The target is a bacterial toxin of the RelE/ParE family, from a type II toxin-antitoxin system, and the binder is a nanobody, numbered sequentially along its chain.

Target sequence: MTPVRFLRDAQRELVETARYYERCSSGLGGSFLDEIARVVEFLSNHPEAGRPLGSGYRRLLAQRFPYALIYRVTDKGVICVAVAHARRDPGYWRRRNRRST

Starting nanobody: QVQLQESGGGLVQAGDSLRLSCAASGRTFNIRDMGWFRQAPGKEREFVAGIILALNLTHYADFVKGRFTISRDNVKNTVYLQMNSLKPEDTAVYYCAAADRVIYNSNPASWDYWGQGTQVTVSS

Modelled complex:
Amino acid sequence: MTPVRFLRDAQRELVETARYYERCSSGLGGSFLDEIARVVEFLSNHPEAGRPLGSGYRRLLAQRFPYALIYRVTDKGVICVAVAHARRDPGYWRRRNRRST
Amino acid sequence: QVQLQESGGGLVQAGDSLRLSCAASGRTFNIRDMGWFRQAPGKEREFVAGIILALNLTHYADFVKGRFTISRDNVKNTVYLQMNSLKPEDTAVYYCAAADRVIYNSNPASWDYWGQGTQVTVSS
């Protein structure tokens, strides 16, 4: 199984979204995170299943919530750079995973 | 059946650190969420920290304020609670809890499995 990691900004998005859903209905935050966990388990077994977005990024949609994982596959595993609402601007996360060179 | 065994409690002075451990055994492959609760004498059991295992995602009660860190050993089915800057008001029995689904809330009734607890006493 390929390890899957989240950038700090993507983890923040997970937490913020779970809190939003929990305010909507008790238990809904847990349901959202449970869905994301299942997408991560799928991705760890099928790292190249997401739709290519160019520049090495891929997008994998959740089924029960309008969210996607935006990620790259590296030699050390999958790096999730965003947990993005499906209708959000598709490019907002592109500056997150830049390394100093 | 899942069994949870806490360890690492004890008597310490204010400002000290302790690390609690919770080892899970039995049919552990279905556990998706683990966490820590505490109960002081005469008070209700309250949430301290949790970790969603598949996401390695941690969350904390507001009173923690960065003093405690939950972590896990991926190989051993063990979670830890590192408690720094301990205060006398942290004195309580600390309970490990686990669930077969993602709980992500502070309600003790939502959690499926419980340890017997370990005492932490912080003197001034």
């Amino acid at each position: 199984m390929t390890p899957v990691r989240f950038l700090r900004d993507a983890q923040r998005e997970l937490v913020e979204t779970a809190r939003y859903y929990e305010r909507c209905s008790s238990g809904l935050g847990g349901s959202f995170l449970d869905e994301i966990a299942r997408v991560v388990e799928f991705l760890s077994n099928h790292p190249e299943a997401g739709r290519p977005l160019g520049s090495g990024y891929r997008r994998l949609l959740a089924q029960r919530f309008p969210y996607a994982l935006i990620y790259r596959v590296t030699d050390k595993g999958v790096i999730c750079v965003a947990v993005a609402h499906a209708r959000r601007d598709p490019g907002y996360w592109r500056r997150r995973n830049r390394r100093s060179t | 059946q899942v069994q949870l065994q806490e360890s690492g409690g004890g008597l310490v002075q204010a400002g000290d650190s302790l690390r609690l451990s919770c080892a899970a055994s039995g049919r552990t492959f279905n556990i998706r969420d683990m966490g820590w609760f505490r109960q002081a004498p005469g008070k209700e059991r309250e949430f301290v920290a949790g970790i969603i295992l598949a996401l390695n995602l941690t969350h904390y009660a507001d009173f923690v304020k960065g003093r405690f860190t939950i972590s896990r050993d991926n190989v051993k089915n063990t979670v830890y609670l590192q408690m720094n800057s301990l205060k006398p008001e942290d004195t309580a029995v600390y309970y490990c809890a686990a669930a077969d689904r993602v709980i992500y809330n502070s309600n003790p009734a939502s959690w499926d499995y419980w340890g017997q607890g370990t005492q932490v006493t912080v003197s001034s």

The target site is mostly helical, comprising Q11, L14, V15, A18, G29, G30, L33, D34, I36, A37, V40 and E41, with F6 from a strand. All structures and changes in binding described here are computed, not measured.

The first mutant is L55I/Y104S. The binder's L55, in CDR2, lies against target F6, L33, I36, A37 and V40, while Y104, in CDR3, meets target A18 and L33. This pair is predicted to reduce affinity greatly, and no reliable pose emerges. Branching near the backbone and the loss of an aromatic ring could each spoil the hydrophobic fit.

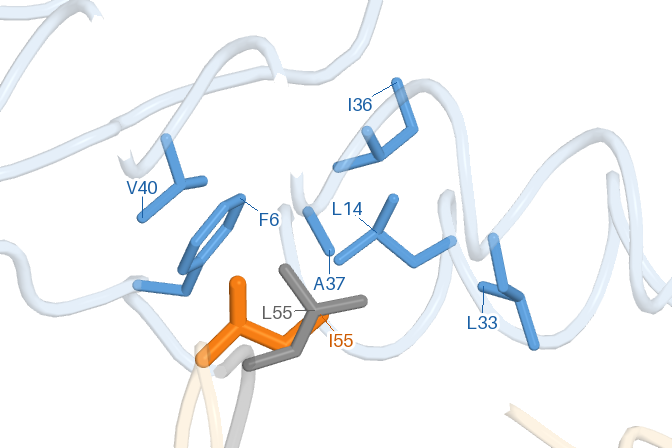
L55I near target F6, L33, I36 and V40, with the old side chain gray, the new one orange and target residues blue. The close-ups each come from a single predicted structure, whose polar contacts are dashed; the text counts only contacts that most of the models share.

R32F/L55M alters the same leucine and the binder's R32, in CDR1, which forms a salt bridge with target E41 close to the like-charged R38. For modelled binding, the combination is highly detrimental. The placement is again uncertain, but phenylalanine cannot form a salt bridge, and flexible methionine may fill the leucine's place poorly.

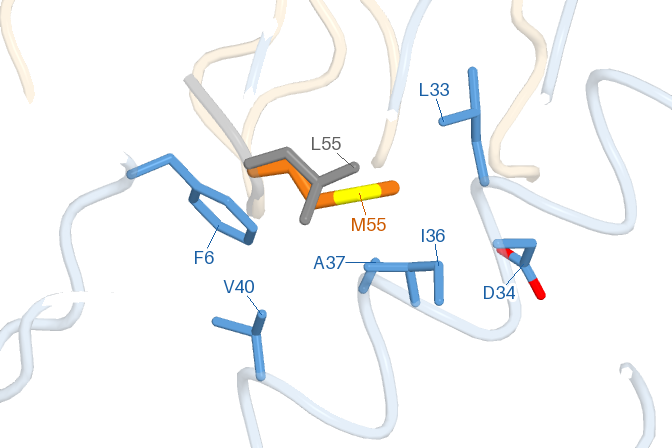
L55M, laid onto the earlier pose, near target F6, L33, I36 and V40.

R32K/N56D/S110V changes that arginine along with N56, which grazes target Q11, and S110, which has no stable target contact. Introducing these replacements leaves predicted binding about steady, and they are not kept. K32 retains the bridge to E41 without the close approach to R38, D56 still grazes Q11, and V110 stays clear. Lysine thus appears able to supply the needed charge.

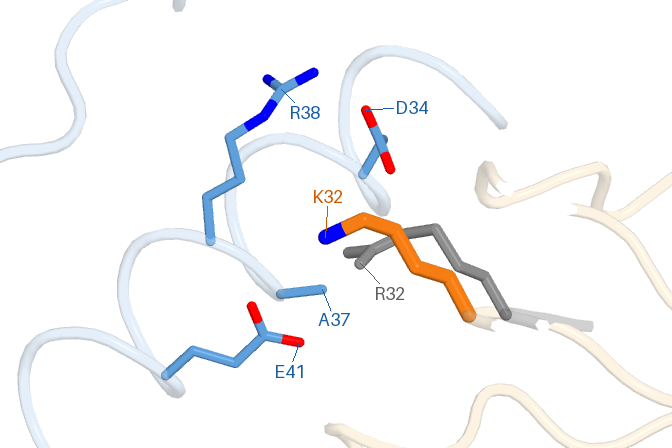
R32K near target D34, R38 and E41.

R32K/D33E pairs the lysine with a replacement at the binder's D33, which makes no lasting contact with the target. The complex is expected to form more readily, and this becomes the best design so far. K32 bridges to E41, and E33 remains out of contact. Less repulsion from R38 may help, but the previous mutant also had lysine and gained nothing, so neither replacement can be credited alone.

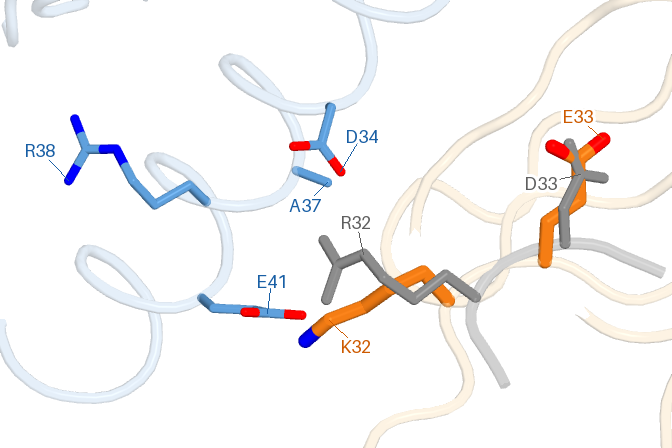
R32K/D33E near target D34, R38 and E41.

N30S/D100T/N105S replaces three binder residues, one in CDR1 and two in CDR3, none in steady contact with the target. Benchmarked against the best design so far, it ranks higher for predicted binding and is carried forward. The new side chains make no steady contacts either, leaving the gain unexplained, although an effect on loop shape is possible.

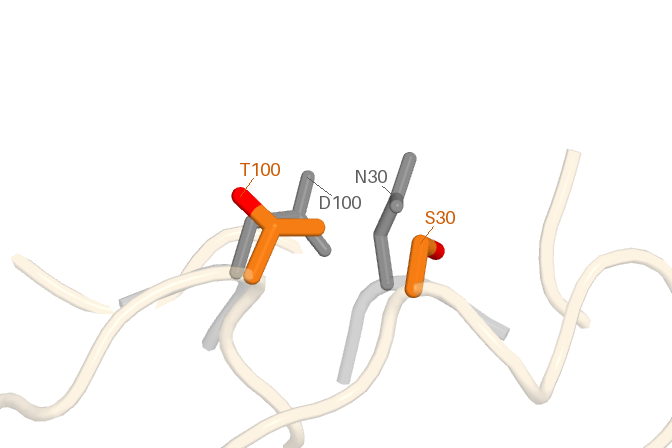
N30S/D100T, with no target residue close enough to draw.

N56E/I103P/S110L changes the binder's N56 and I103, which brush target Q11 and G30 respectively, and the noncontacting S110. Its computed binding is far weaker than that of the best design so far. None of the new residues holds a contact, and elsewhere binder A54 loses target E41 while Y104 loses A18. Proline restricts the backbone and may distort CDR3, displacing the adjacent tyrosine.

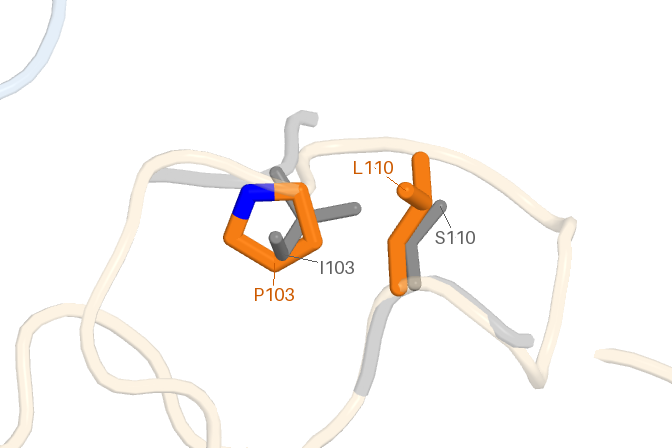
I103P/S110L, with the old binder laid onto the new pose and no target residue close enough to draw.

L55I/L57N/Y104M replaces the binder's L55 and Y104 together with L57, which rests against target Q11, V15 and L33. The model finds a large reduction in affinity. The pose shifts: I55 reaches only F6 and L14, N57 hydrogen-bonds to Q11, and M104 meets V15 and forms a backbone hydrogen bond to R19. Binder K32 also trades target E41 for D34. All three replaced positions lose L33, and the new polar contacts apparently cannot compensate.

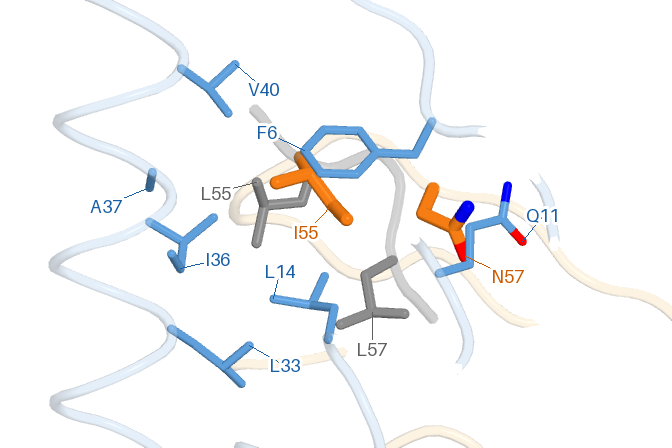
L55I/L57N near target F6, Q11, L14 and L33.

L55T/L57K/Y104Q makes polar replacements at the same three binder positions, whose original side chains all meet target L33. The predicted effect on binding is strongly detrimental, with no dependable pose. Burying polar or charged groups against a hydrophobic surface probably costs hydration with little in return.

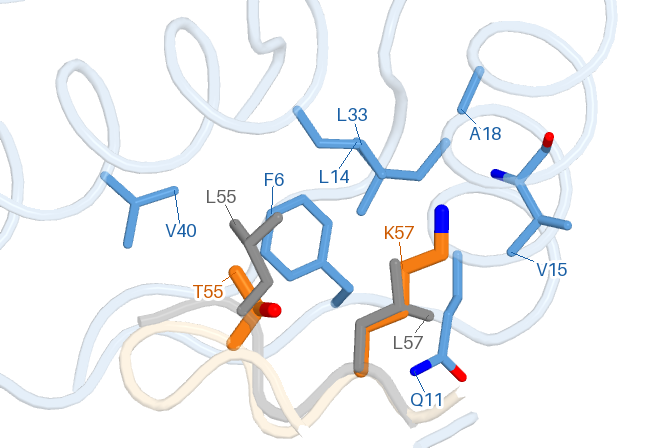
L55T/L57K, laid onto the earlier pose, near target F6, V15 and L33.

K32F/V102D/Y104V alters the binder's bridging lysine, its tyrosine beside target A18 and L33, and V102, which contacts L33 and D34 and makes a backbone hydrogen bond to D34. These replacements give much looser modelled binding and no trustworthy placement. Besides removing the bridging charge and the tyrosine ring, they would put an aspartate near target D34, where repulsion is likely.

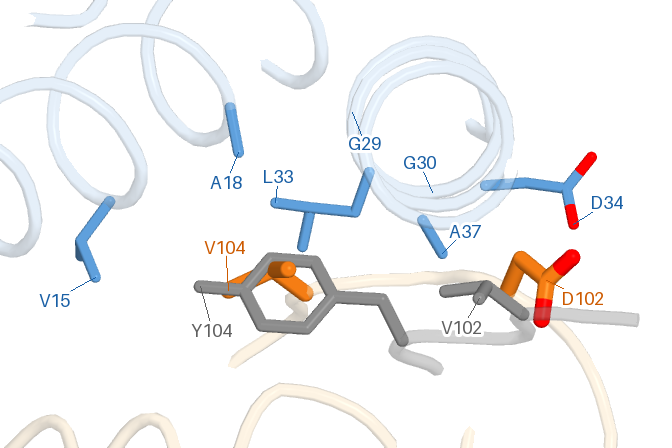
V102D/Y104V near target A18, G30, L33 and D34.

N56E/S110V changes the binder's slight contact with target Q11 and a serine that has no steady partner. The complex is predicted to form about as readily, and the pair is not adopted. Neither new residue holds a contact, so the touch on Q11 seems dispensable. This also points to I103P or S110L, more than N56E, as the cause of the earlier loss with those three.

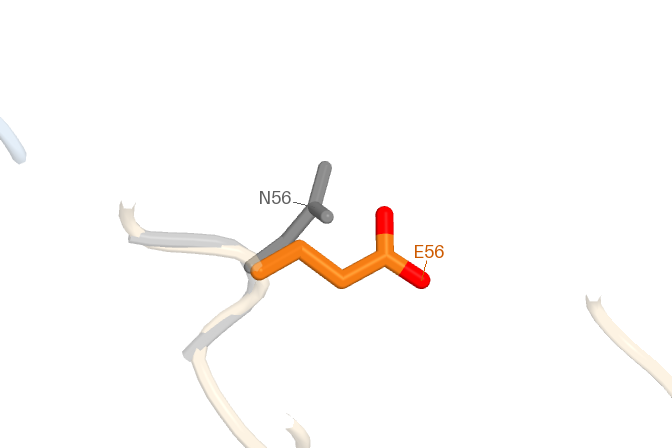
N56E, with no target residue close enough to draw.

I103V/P108A/S110V lies wholly in CDR3, where I103 skims target G30 and the other two positions make no stable contact. It outranks the best design so far for predicted binding and takes its place. V103 still skims G30, while A108 and V110 stay clear, so contacts do not explain the gain. S110V has appeared in two neutral mutants, which suggests a role for I103V or P108A.

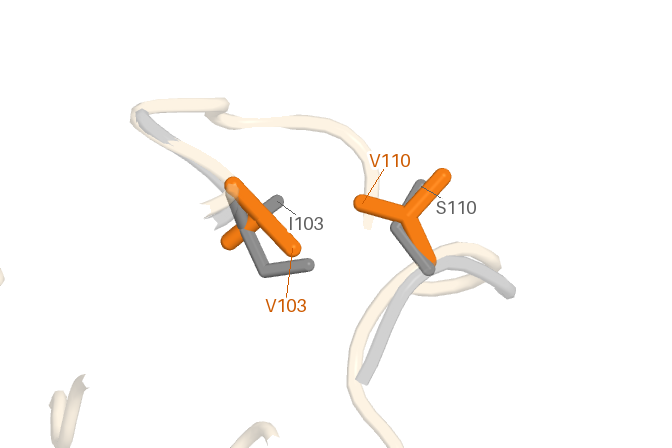
I103V/S110V, with no target residue close enough to draw.

N56H/L57Y/R101Y replaces the binder's L57, against target Q11, V15 and L33, and N56 and R101, which lightly touch Q11 and D34 respectively. Computed binding is much weaker than for the best design so far. H56 and Y101 keep those light touches, Y57 exchanges Q11 for L14, and Y104 gains G29 and G30. The added contacts bring no benefit, perhaps because a ring fits poorly at position 57 or because the positive charge near D34 is gone.

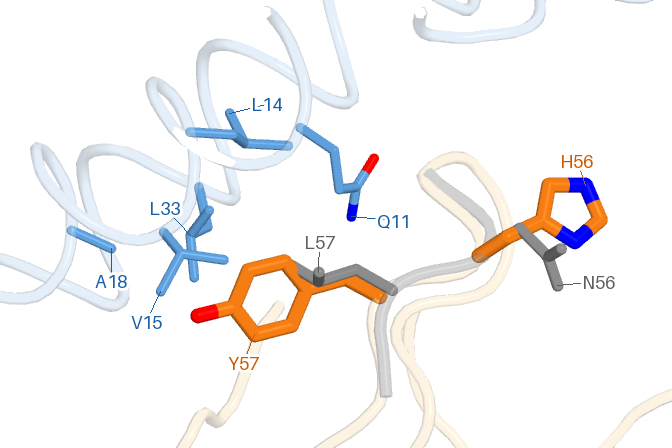
N56H/L57Y near target Q11, L14, V15 and L33.

K32R/V103I/S105G reverts the binder's K32, bridged to target E41, and V103, just touching G30, and also changes the noncontacting S105. It is predicted to reduce affinity. R32 bridges to both D34 and E41 but lies against the positive R38, I103 still just touches G30, and G105 makes no contact. Repulsion or a more flexible CDR3 may outweigh the extra salt bridge.

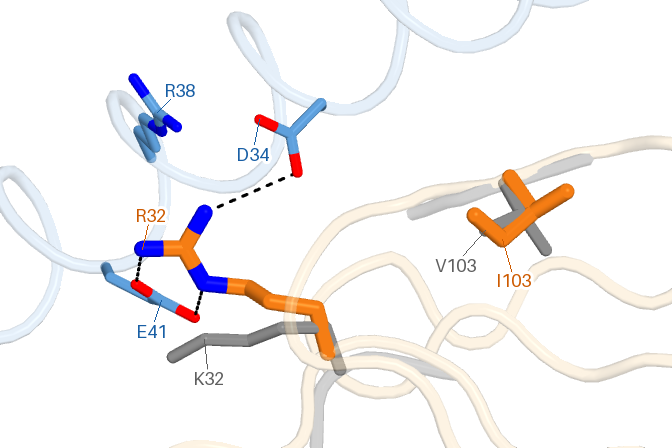
K32R/V103I near target D34, R38 and E41.

K32R/I52L/A54W combines that reversion with replacements at the binder's I52, which contacts target L33, and A54, which meets A37 and E41. As far as modelled binding goes, it is detrimental. R32 and L52 keep their predecessors' partners and W54 additionally reaches M1, but binder L57 loses target Q11. The bulky tryptophan may nudge CDR2 out of position, though its effect is not isolated.

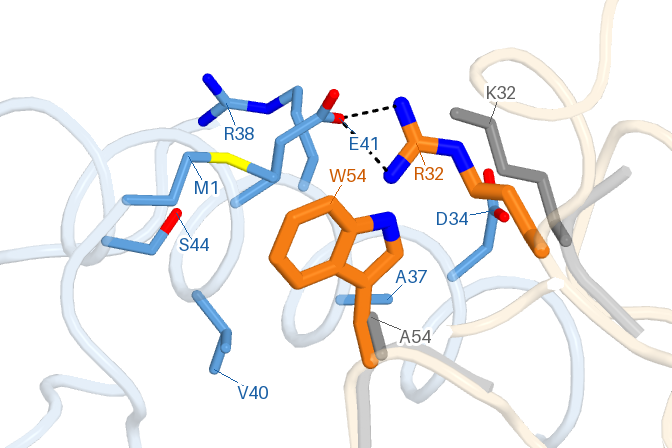
K32R/A54W near target M1, A37, R38 and E41.

L57F/V102T/Y104N changes three binder residues that now share target L33, with L57 also meeting Q11 and V15, and V102 meeting D34. Their introduction gives far looser predicted binding. F57 swaps Q11 for L14, as tyrosine did, T102 loses L33 and the backbone hydrogen bond, and N104 touches G30 and L33. Two more polar side chains probably cover L33 less well, and the ring at 57 may again be a poor fit.

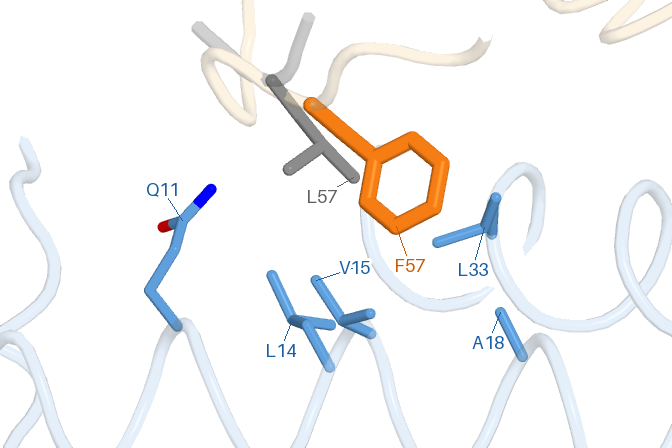
L57F near target Q11, L14, V15 and L33.

L55W/V102Y enlarges the binder's leucine on the target patch around F6 and V40, and its valine beside L33 and D34. The complex is expected to form far less readily. W55 gains L14 but loses V40, and Y102 gains A37 but loses the backbone hydrogen bond. Binder L57 and Y104 pick up L14 and E22 respectively, yet K32 loses its bridge and A54 both its contacts. The large rings probably prop the binder away from the helix bearing A37 and E41.

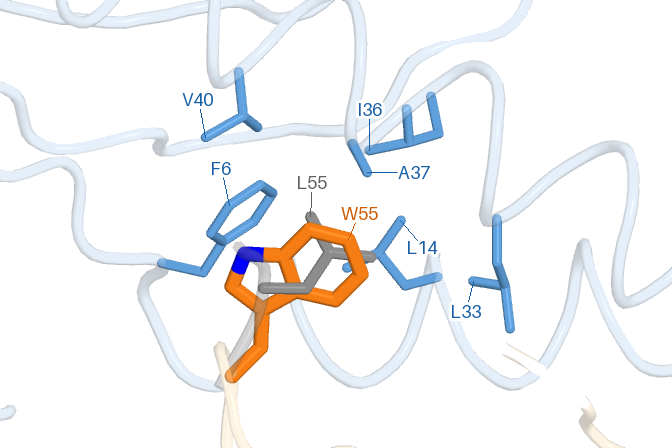
L55W near target F6, L14, L33 and V40.

The best design overall carries N30S/R32K/D33E/D100T/I103V/N105S/P108A/S110V. It has a confidently modelled interface and is predicted to bind far better than the starting nanobody.

Final sequence: QVQLQESGGGLVQAGDSLRLSCAASGRTFSIKEMGWFRQAPGKEREFVAGIILALNLTHYADFVKGRFTISRDNVKNTVYLQMNSLKPEDTAVYYCAAATRVVYSSNAAVWDYWGQGTQVTVSS

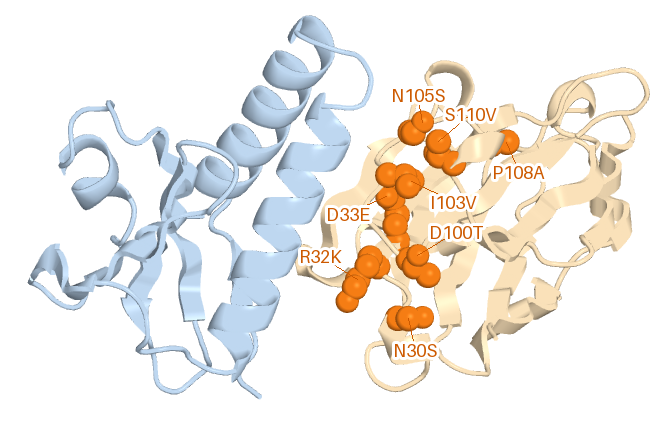
The final complex, with the target pale blue, the binder pale orange and side chains that differ from the start as orange spheres.

The predictions favor a close hydrophobic fit around target L33, supplied by binder I52, L55, L57, V102 and Y104. Leucine suits both 55, spanning target F6, I36, A37 and V40, and 57, beside Q11 and V15. They also favor a small residue at 54 against A37 and E41, valine at 102 with its backbone hydrogen bond to D34, tyrosine at 104, and a positive residue at 32, probably best lysine, to pair with E41. Polar replacements in this hydrophobic core, reshaping of L55, rings at 32, 54, 57 or 102, and proline at 103 are best avoided, although each was tested only alongside other changes. The predicted gains come from keeping the core intact while making mostly modest replacements around it.